# Shaping a minibinder against an Enterococcus quinol monooxygenase

The starting design is a 65-residue minibinder that lays its first two helices against a putative quinol monooxygenase from Enterococcus viikkiensis.

Target sequence: MIIVNAKFQVKPEKRDEFLSDIKKLITYTKAELGNLTYDLYQETEDENSFMMVENWEDESSAQAHSQSLPFLEFSEKVASYSARKPELKVARMN

Starting design: MEDRFDAYFRLAAILVENSDKLSKEDRRAYFRKGNLAIEDHSDDPEKAARKIEELIEKLEEELDQ

Here is the predicted structure of the unmutated complex.
Amino acid sequence: MIIVNAKFQVKPEKRDEFLSDIKKLITYTKAELGNLTYDLYQETEDENSFMMVENWEDESSAQAHSQSLPFLEFSEKVASYSARKPELKVARMN
Amino acid sequence: MEDRFDAYFRLAAILVENSDKLSKEDRRAYFRKGNLAIEDHSDDPEKAARKIEELIEKLEEELDQ
């Protein structure tokens, strides 16, 4: 199982655009083979701070996600939303 | 030596974290080359890892400009 945590600190003026765009990615991703979890959480004390929590069945499923057009299109815009460089952490189980 | 999937996910993280520093075409090329390193060397995981580590070195040099 692959666990991905992606932390986003978003510019206030870009938050609505970020949410609109990432909702499309979430809808696509939840239908992908091997996706177990793909949920966005907002920090309770910072409306511009978000964490994407992802669980993937295996490495190949997570790799295939990163090759998908919806992922690539979203990832190209990440800096435009960001007040700070995003932080991705990946953990592999077994 | 880093496992090929660990190297691939590190490459992907760098590309996502620095999306404003490369053209769309260059970013997609890095993702594609990383994928091909795994696909083309499925019977030689260490070679796949070395290829991806070379991609990461090249990417980091480009980002330092």

Binder helix 1 runs from target Glu59 and Arg92, past Val90 and Leu88, to Ala79. Helix 2 follows the target's helical surface from Glu76 back to Gln63. All structures and changes in binding described here are computational predictions, unconfirmed by measurement.

Every substitution is in the binder. Each variant is built on and compared with the incumbent, the leading design at that point.

## p.Glu39Asp

Glu39, on helix 2, has no lasting hold on the target. What does a shorter acid do?

Result: The change is predicted to be harmless but no help, and the incumbent stays. Asp39 hydrogen-bonds to target Gln63, and binder Ile38 settles against the same residue. Such exposed contacts may be worth little.

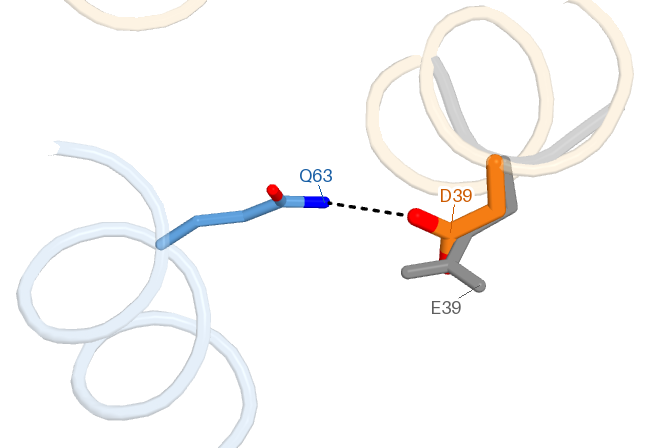
p.Glu39Asp beside target Gln63, with the old side chain gray, the new one orange and the target blue. In every panel, a dashed line is a polar contact in that particular model; the text goes by what most predictions agree on, which may be fewer bonds.

## p.Phe5Lys/p.Asp6Tyr/p.Glu17Met/p.Arg32Leu

Phe5 rests on target Glu59, and Asp6 pairs with target Arg92. Glu17 meets the target's Lys85, Pro86 and Leu88 backbone, while Arg32 grazes its Gln67. What if all four change?

Result: The variant is predicted to destabilize the complex severely, and no reliable binding arrangement emerges. Removing a salt bridge and a hydrogen-bonding carboxylate together may loosen helix 1.

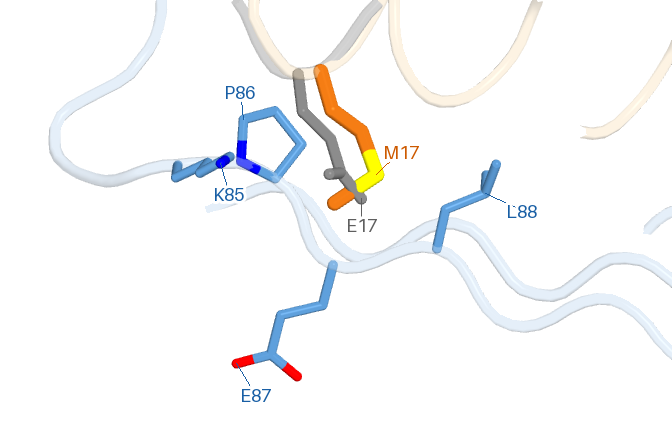
p.Glu17Met with target Lys85, Pro86, Glu87 and Leu88.

## p.Ala13Val/p.Asp20Thr/p.Ile38Phe/p.Glu39Asp

Ala13 touches target Leu88, Asp20 touches target Ala79, Ile38 brushes target Gln63, and Glu39 is free. How does this bulkier set fare?

Result: It underperforms badly in silico and cannot be placed with confidence. Asp39 is tolerated alone, so suspicion falls on the other three.

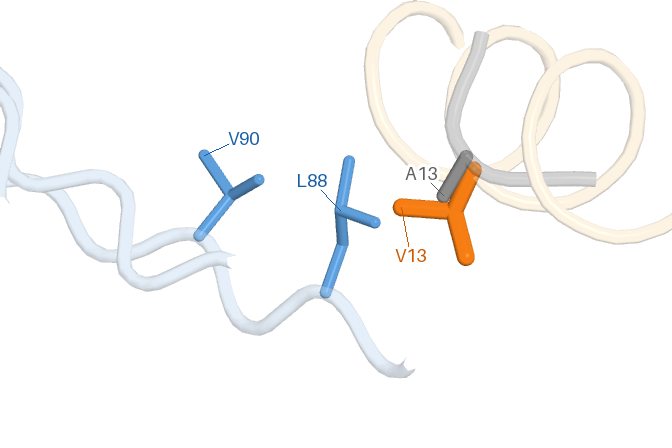
p.Ala13Val with target Leu88 and Val90.

## p.Arg4Gln

Arg4, early in helix 1, makes no sustained contact with the target. Does its charge matter?

Result: The substitution is predicted to be helpful, and this variant becomes the incumbent. Gln4 also stays clear of the target, so contacts do not explain the gain.

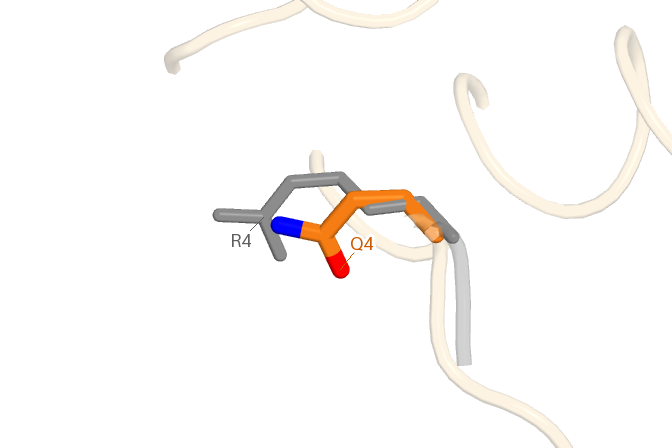
p.Arg4Gln, with no target residue close enough to draw.

## p.Phe5Tyr/p.Ser19Gly/p.Lys24Pro/p.Arg32Ile

Phe5 lies on target Glu59, and Arg32 skims target Gln67. Ser19 and Lys24 touch target Glu76, with Ser19 also bonding to the target's Ala79 backbone. What follows from replacing them?

Result: The variant is predicted to bind more weakly. Tyr5, Pro24 and Ile32 keep their predecessors' contacts, but Gly19 only grazes Ala79, and binder Asp20 leaves it. Proline may also disturb helix 2.

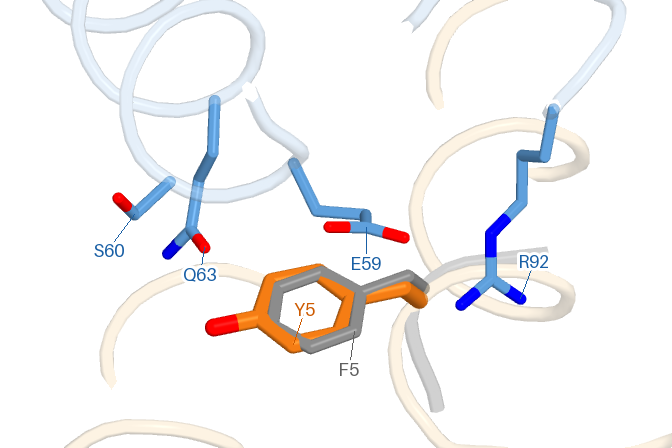
p.Phe5Tyr with target Glu59, Ser60, Gln63 and Arg92.

## p.Phe5Trp/p.Phe9Thr/p.Arg32Tyr/p.Ile38Met

Phe5 contacts target Glu59, and Phe9 spans target Glu59, Ala62, Val90 and Arg92. Arg32 and Ile38 lightly touch target Gln67 and Gln63. What happens when aromatic bulk is redistributed?

Result: The set is expected to hurt greatly, leaving the binder's position uncertain. Threonine probably cannot fill the space of Phe9, though it is not tested alone.

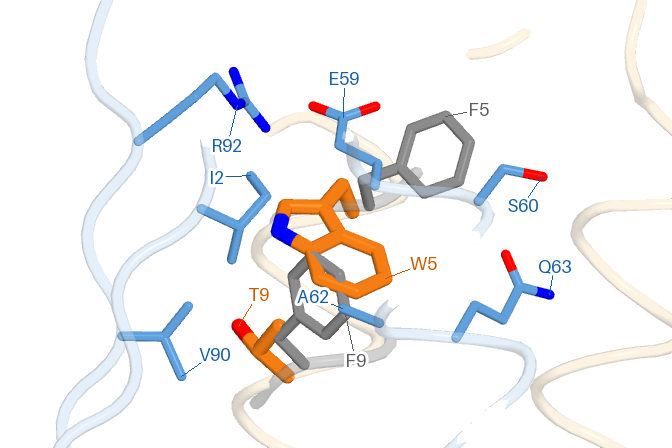
p.Phe5Trp/p.Phe9Thr with target residues including Glu59, Ala62, Val90 and Arg92.

## p.Ala12Lys

Ala12, in the middle of helix 1, does not steadily reach the target. What would a long, charged side chain do?

Result: It is predicted to be harmful. Lys12 lies against target Phe71 and Leu88 and hydrogen-bonds to target Ser66, while binder Tyr8 loses its own bond to that serine. The two may compete for one partner.

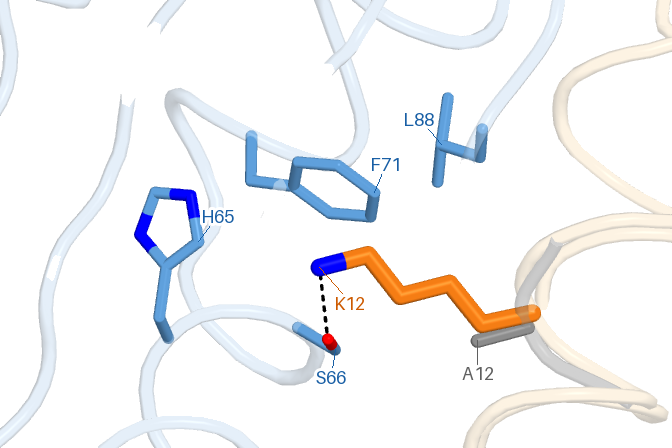
p.Ala12Lys with target His65, Ser66, Phe71 and Leu88.

## p.Asn18Gly/p.Arg28Gln/p.Phe31Asn/p.Arg32Asp

Arg28 forms a salt bridge with target Glu76, and Phe31 covers target Ser66, Phe71 and Leu72, its backbone bonding to target Gln67. Asn18 and Arg32 graze target Lys85 and Gln67. How do smaller residues perform?

Result: Binding is predicted to be far weaker, with no dependable docking. Helix 2 probably suffers from losing its aromatic anchor and salt bridge at once.

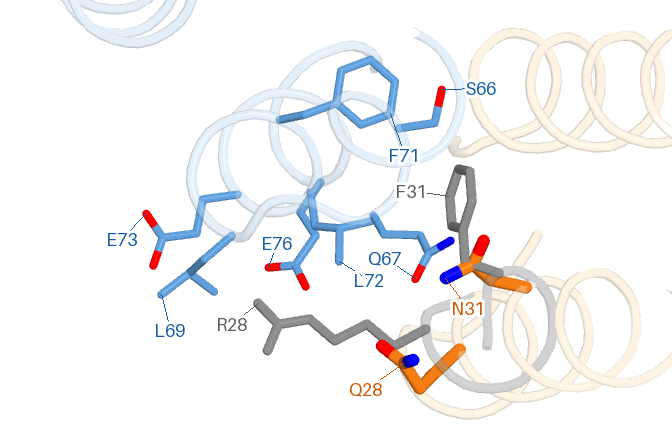
p.Phe31Asn/p.Arg28Gln with target residues including Phe71, Leu72 and Glu76.

## p.Phe5Tyr/p.Asp6Glu/p.Ala13Ile/p.Asn18Gln

Phe5, Asp6, Ala13 and Asn18 meet target Glu59, Arg92, Leu88 and, faintly, Lys85. What if each grows?

Result: The variant roughly matches the incumbent in silico and is not kept. Tyr5 adds target Ser60 and Gln63, and Ile13 adds target Val90. However, Glu6 and binder Asp3 lack the salt bridges to Arg92, so gains and losses may cancel.

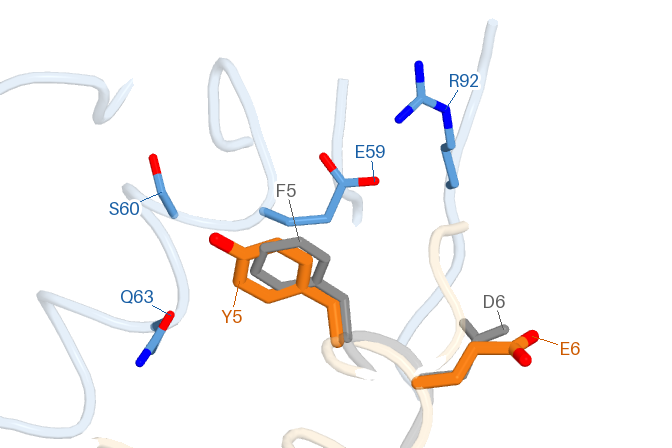
p.Phe5Tyr/p.Asp6Glu with target Glu59, Ser60, Gln63 and Arg92.

## p.Tyr8Phe/p.Asn18Asp/p.Ser19Gly/p.Glu62Lys

Tyr8 rests on target Gln63 and hydrogen-bonds to target Ser66 and Gln67. Asn18 brushes target Lys85, Ser19 meets target Glu76 and Ala79, and Glu62 sits unengaged on helix 3. What is the net effect?

Result: The set is predicted to destabilize the complex. Asp18 gains a salt bridge to Lys85, but Phe8, now against Gln63 and Ser66, has no hydroxyl to bond with, and Gly19 loses contact. The lost hydrogen bonds may outweigh the new pairing.

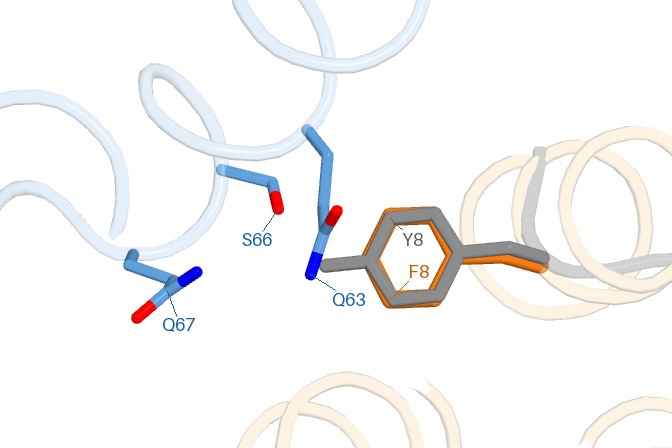
p.Tyr8Phe with target Gln63, Ser66 and Gln67.

## p.Tyr8Phe/p.Ala12Lys/p.Val16Ile/p.Arg27Ile

Tyr8 bonds to target Ser66 and Gln67, and Ala12 makes no firm contact. Val16 touches target Phe71 and Leu88, while Arg27 bonds to target Ser75 and leans on target Glu76. How do these substitutions combine?

Result: The variant outperforms the incumbent in silico and replaces it. Lys12 bonds to Ser66 and lies along Phe71 and Leu88. Ile16 shifts to target Ser75 and Pro86, and Ile27 stays against Glu76.

Lys12 is predicted to be harmful beside Tyr8, so Phe8 may relieve the competition for Ser66. The isoleucines could equally contribute.

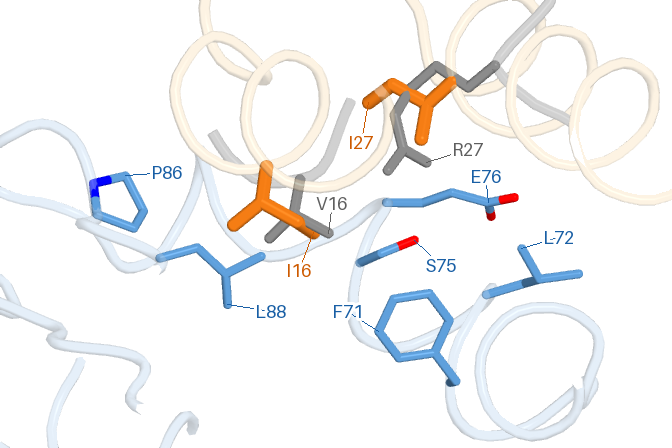
p.Val16Ile/p.Arg27Ile with target residues including Ser75, Glu76 and Pro86.

## p.Lys12Gln/p.Glu17Lys/p.Lys24Ile/p.Phe31Ile

Lys12 and Phe31 share target Ser66 and Phe71. Glu17 touches target Glu87 and bonds to the target's Leu88 backbone, and Lys24 meets target Glu76. What comes of exchanging all four?

Result: The variant is predicted to be very harmful and finds no convincing placement. A likely cause is that contacts on both helices are disrupted together.

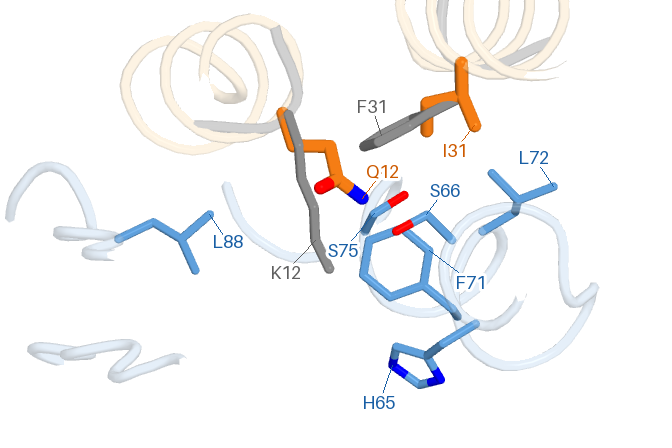
p.Lys12Gln/p.Phe31Ile laid onto the earlier design's pose, with target residues including Ser66, Phe71 and Leu72.

## p.Phe8Trp

Phe8 sits against target Gln63 and Ser66. What does a larger ring do there?

Result: It is expected to hurt. Trp8 keeps both partners, but binder Phe9 leaves target Glu59 and binder Phe31 leaves Ser66. The indole may crowd its neighbours, despite a new salt bridge from binder Asp20 to target Lys85.

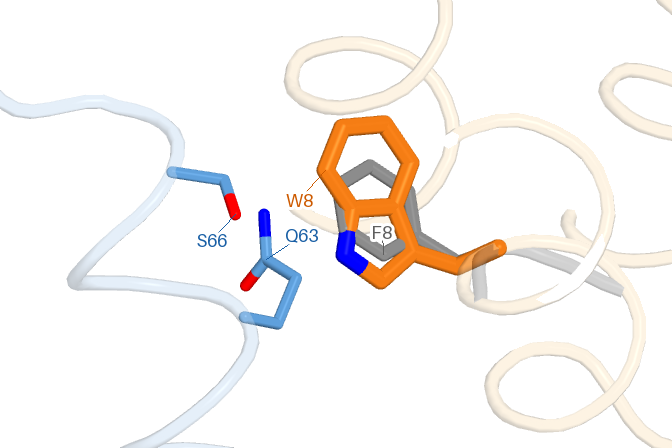
p.Phe8Trp with target Gln63 and Ser66.

## p.Phe5Leu/p.Asp20Tyr/p.Arg28Gly/p.Phe31Thr

Phe5 now covers target Glu59, Ser60 and Gln63, and Asp20 skims target Ala79. Arg28 pairs with target Glu76, and Phe31 lies over target Ser66, Phe71 and Leu72. How does the interface respond?

Result: The variant is predicted to bind much more weakly, with no trustworthy orientation. It removes two rings and a salt bridge, and glycine may weaken helix 2 as well.

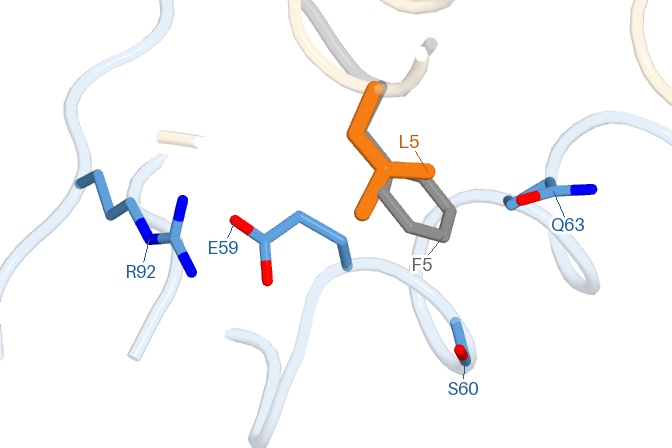
p.Phe5Leu with target Glu59, Ser60, Gln63 and Arg92.

## p.Ser19Gly/p.Glu39Asn/p.Ala49Leu/p.Lys58Gln

Ser19 now only brushes target Ser75, Val78 and Ala79, and Glu39 bonds to target Gln67. Ala49 and Lys58, on helix 3, do not engage the target. Do these peripheral positions matter?

Result: The set is predicted to stabilize the complex and becomes the incumbent. Asn39 bonds to both target Gln63 and Gln67, plausibly because its amide can donate and accept hydrogen bonds. Gly19 may cost little now that the serine's bond to Ala79 is already gone. Leu49 and Gln58 stay off the target, and no substitution can be credited alone.

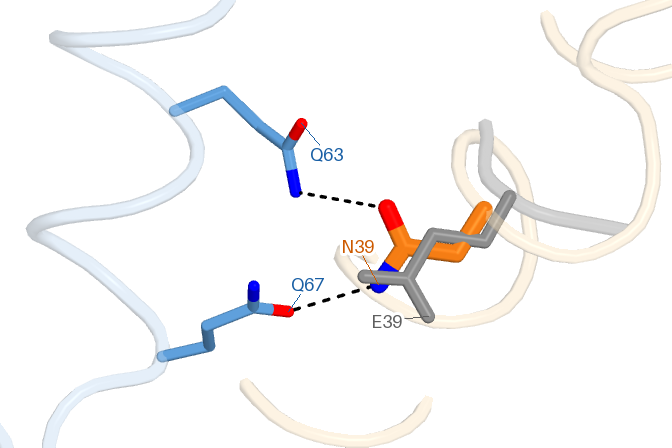
p.Glu39Asn with target Gln63 and Gln67.

## p.Ala13Leu

Ala13 touches target Leu88. What happens when leucine meets leucine?

Result: The variant underperforms in silico. Leu13 gains no new partner. Isoleucine is tolerated here in a different combination, so the trouble may be shape or context more than size.

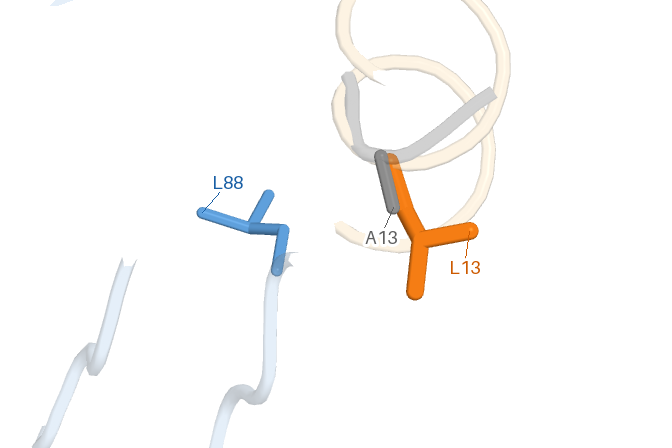
p.Ala13Leu with target Leu88.

## p.Phe9Tyr/p.Gly19Ile/p.Ile27Leu/p.Ile38Val

Phe9 fits against target Glu59, Ala62 and Val90. Gly19 grazes target Ala79, while Ile27 and Ile38 contact target Glu76 and Gln63. How does this set compare?

Result: It is predicted to destabilize the complex greatly, and the docking becomes unreliable. A buried hydroxyl at position 9 or bulk at position 19 could be responsible.

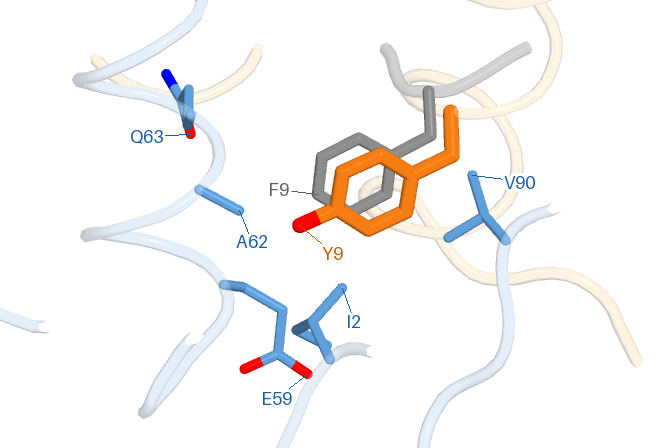
p.Phe9Tyr with target Ile2, Glu59, Ala62, Gln63 and Val90.

## p.Ala13Ser

Ala13 still rests on target Leu88. What does a hydroxyl change?

Result: It is expected neither to help nor to hurt, so alanine stays. Ser13 keeps the contact and bonds to the Leu88 backbone, perhaps just repaying the cost of shedding water.

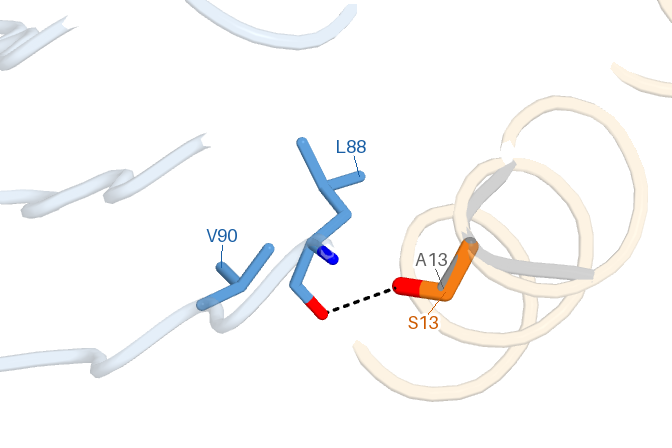
p.Ala13Ser with target Leu88 and Val90.

## p.Phe5Leu/p.Asp6Pro/p.Lys12Glu/p.Ile27Arg

Phe5 covers target Glu59, Ser60 and Gln63, and Asp6 pairs with target Arg92. Lys12 reaches target Ser66, Phe71 and Leu88, and Ile27 touches target Glu76. What do these replacements bring?

Result: They are predicted to be highly harmful, and no credible complex emerges. Pro6 removes a salt bridge and may distort helix 1, while Glu12 reverses a charge within the interface.

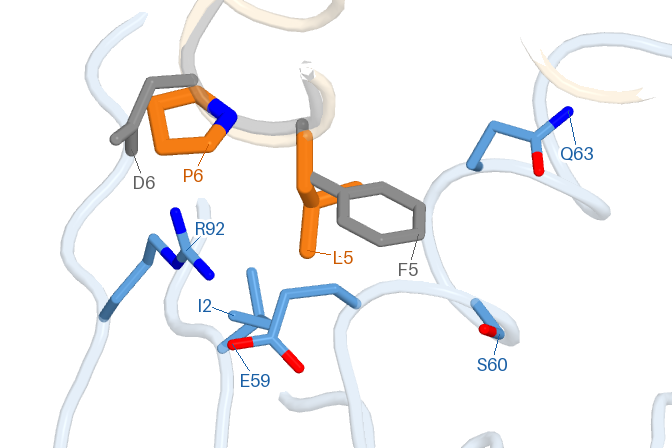
p.Phe5Leu/p.Asp6Pro laid onto the earlier design's pose, with target residues including Glu59 and Arg92.

## The final design

The overall best carries p.Arg4Gln/p.Tyr8Phe/p.Ala12Lys/p.Val16Ile/p.Ser19Gly/p.Arg27Ile/p.Glu39Asn/p.Ala49Leu/p.Lys58Gln. It far outperforms the start in silico, and its interface is predicted with confidence.

Final sequence: MEDQFDAFFRLKAILIENGDKLSKEDIRAYFRKGNLAINDHSDDPEKALRKIEELIEQLEEELDQ

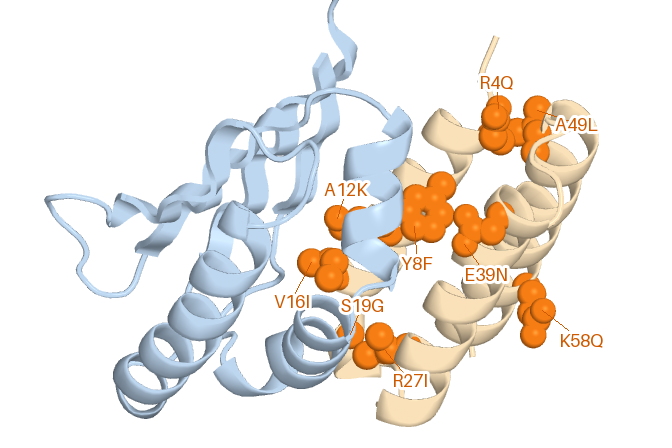
The final complex, with the target pale blue, the binder pale orange and the side chains that differ from the start as orange spheres.

## What this target wants

The predictions favor phenylalanine at binder position 9, against target Ala62 and Val90, and at 31, against target Phe71 and Leu72. They also favor an aromatic ring at 5, over target Glu59. Between these, Phe8 and Lys12 share target Ser66, accompanied by Ile16 and Ile27 near target Ser75 and Glu76. Alanine or serine suffices at 13, beside target Leu88.

At the edges, the favored design matches the target's polar groups. Binder Asp3 and Asp6 pair with Arg92, binder Arg28 pairs with Glu76, and binder Glu17 bonds to the Leu88 backbone. Binder Asn35 and Asn39 meet Gln63 and Gln67.

The predictions disfavor Trp8, Leu13, and Lys12 introduced alone beside Tyr8. They also disfavor every variant that replaces Phe9, Glu17, Arg28 or Phe31, or adds a proline to a helix, although those changes always come in groups and their individual costs remain uncertain.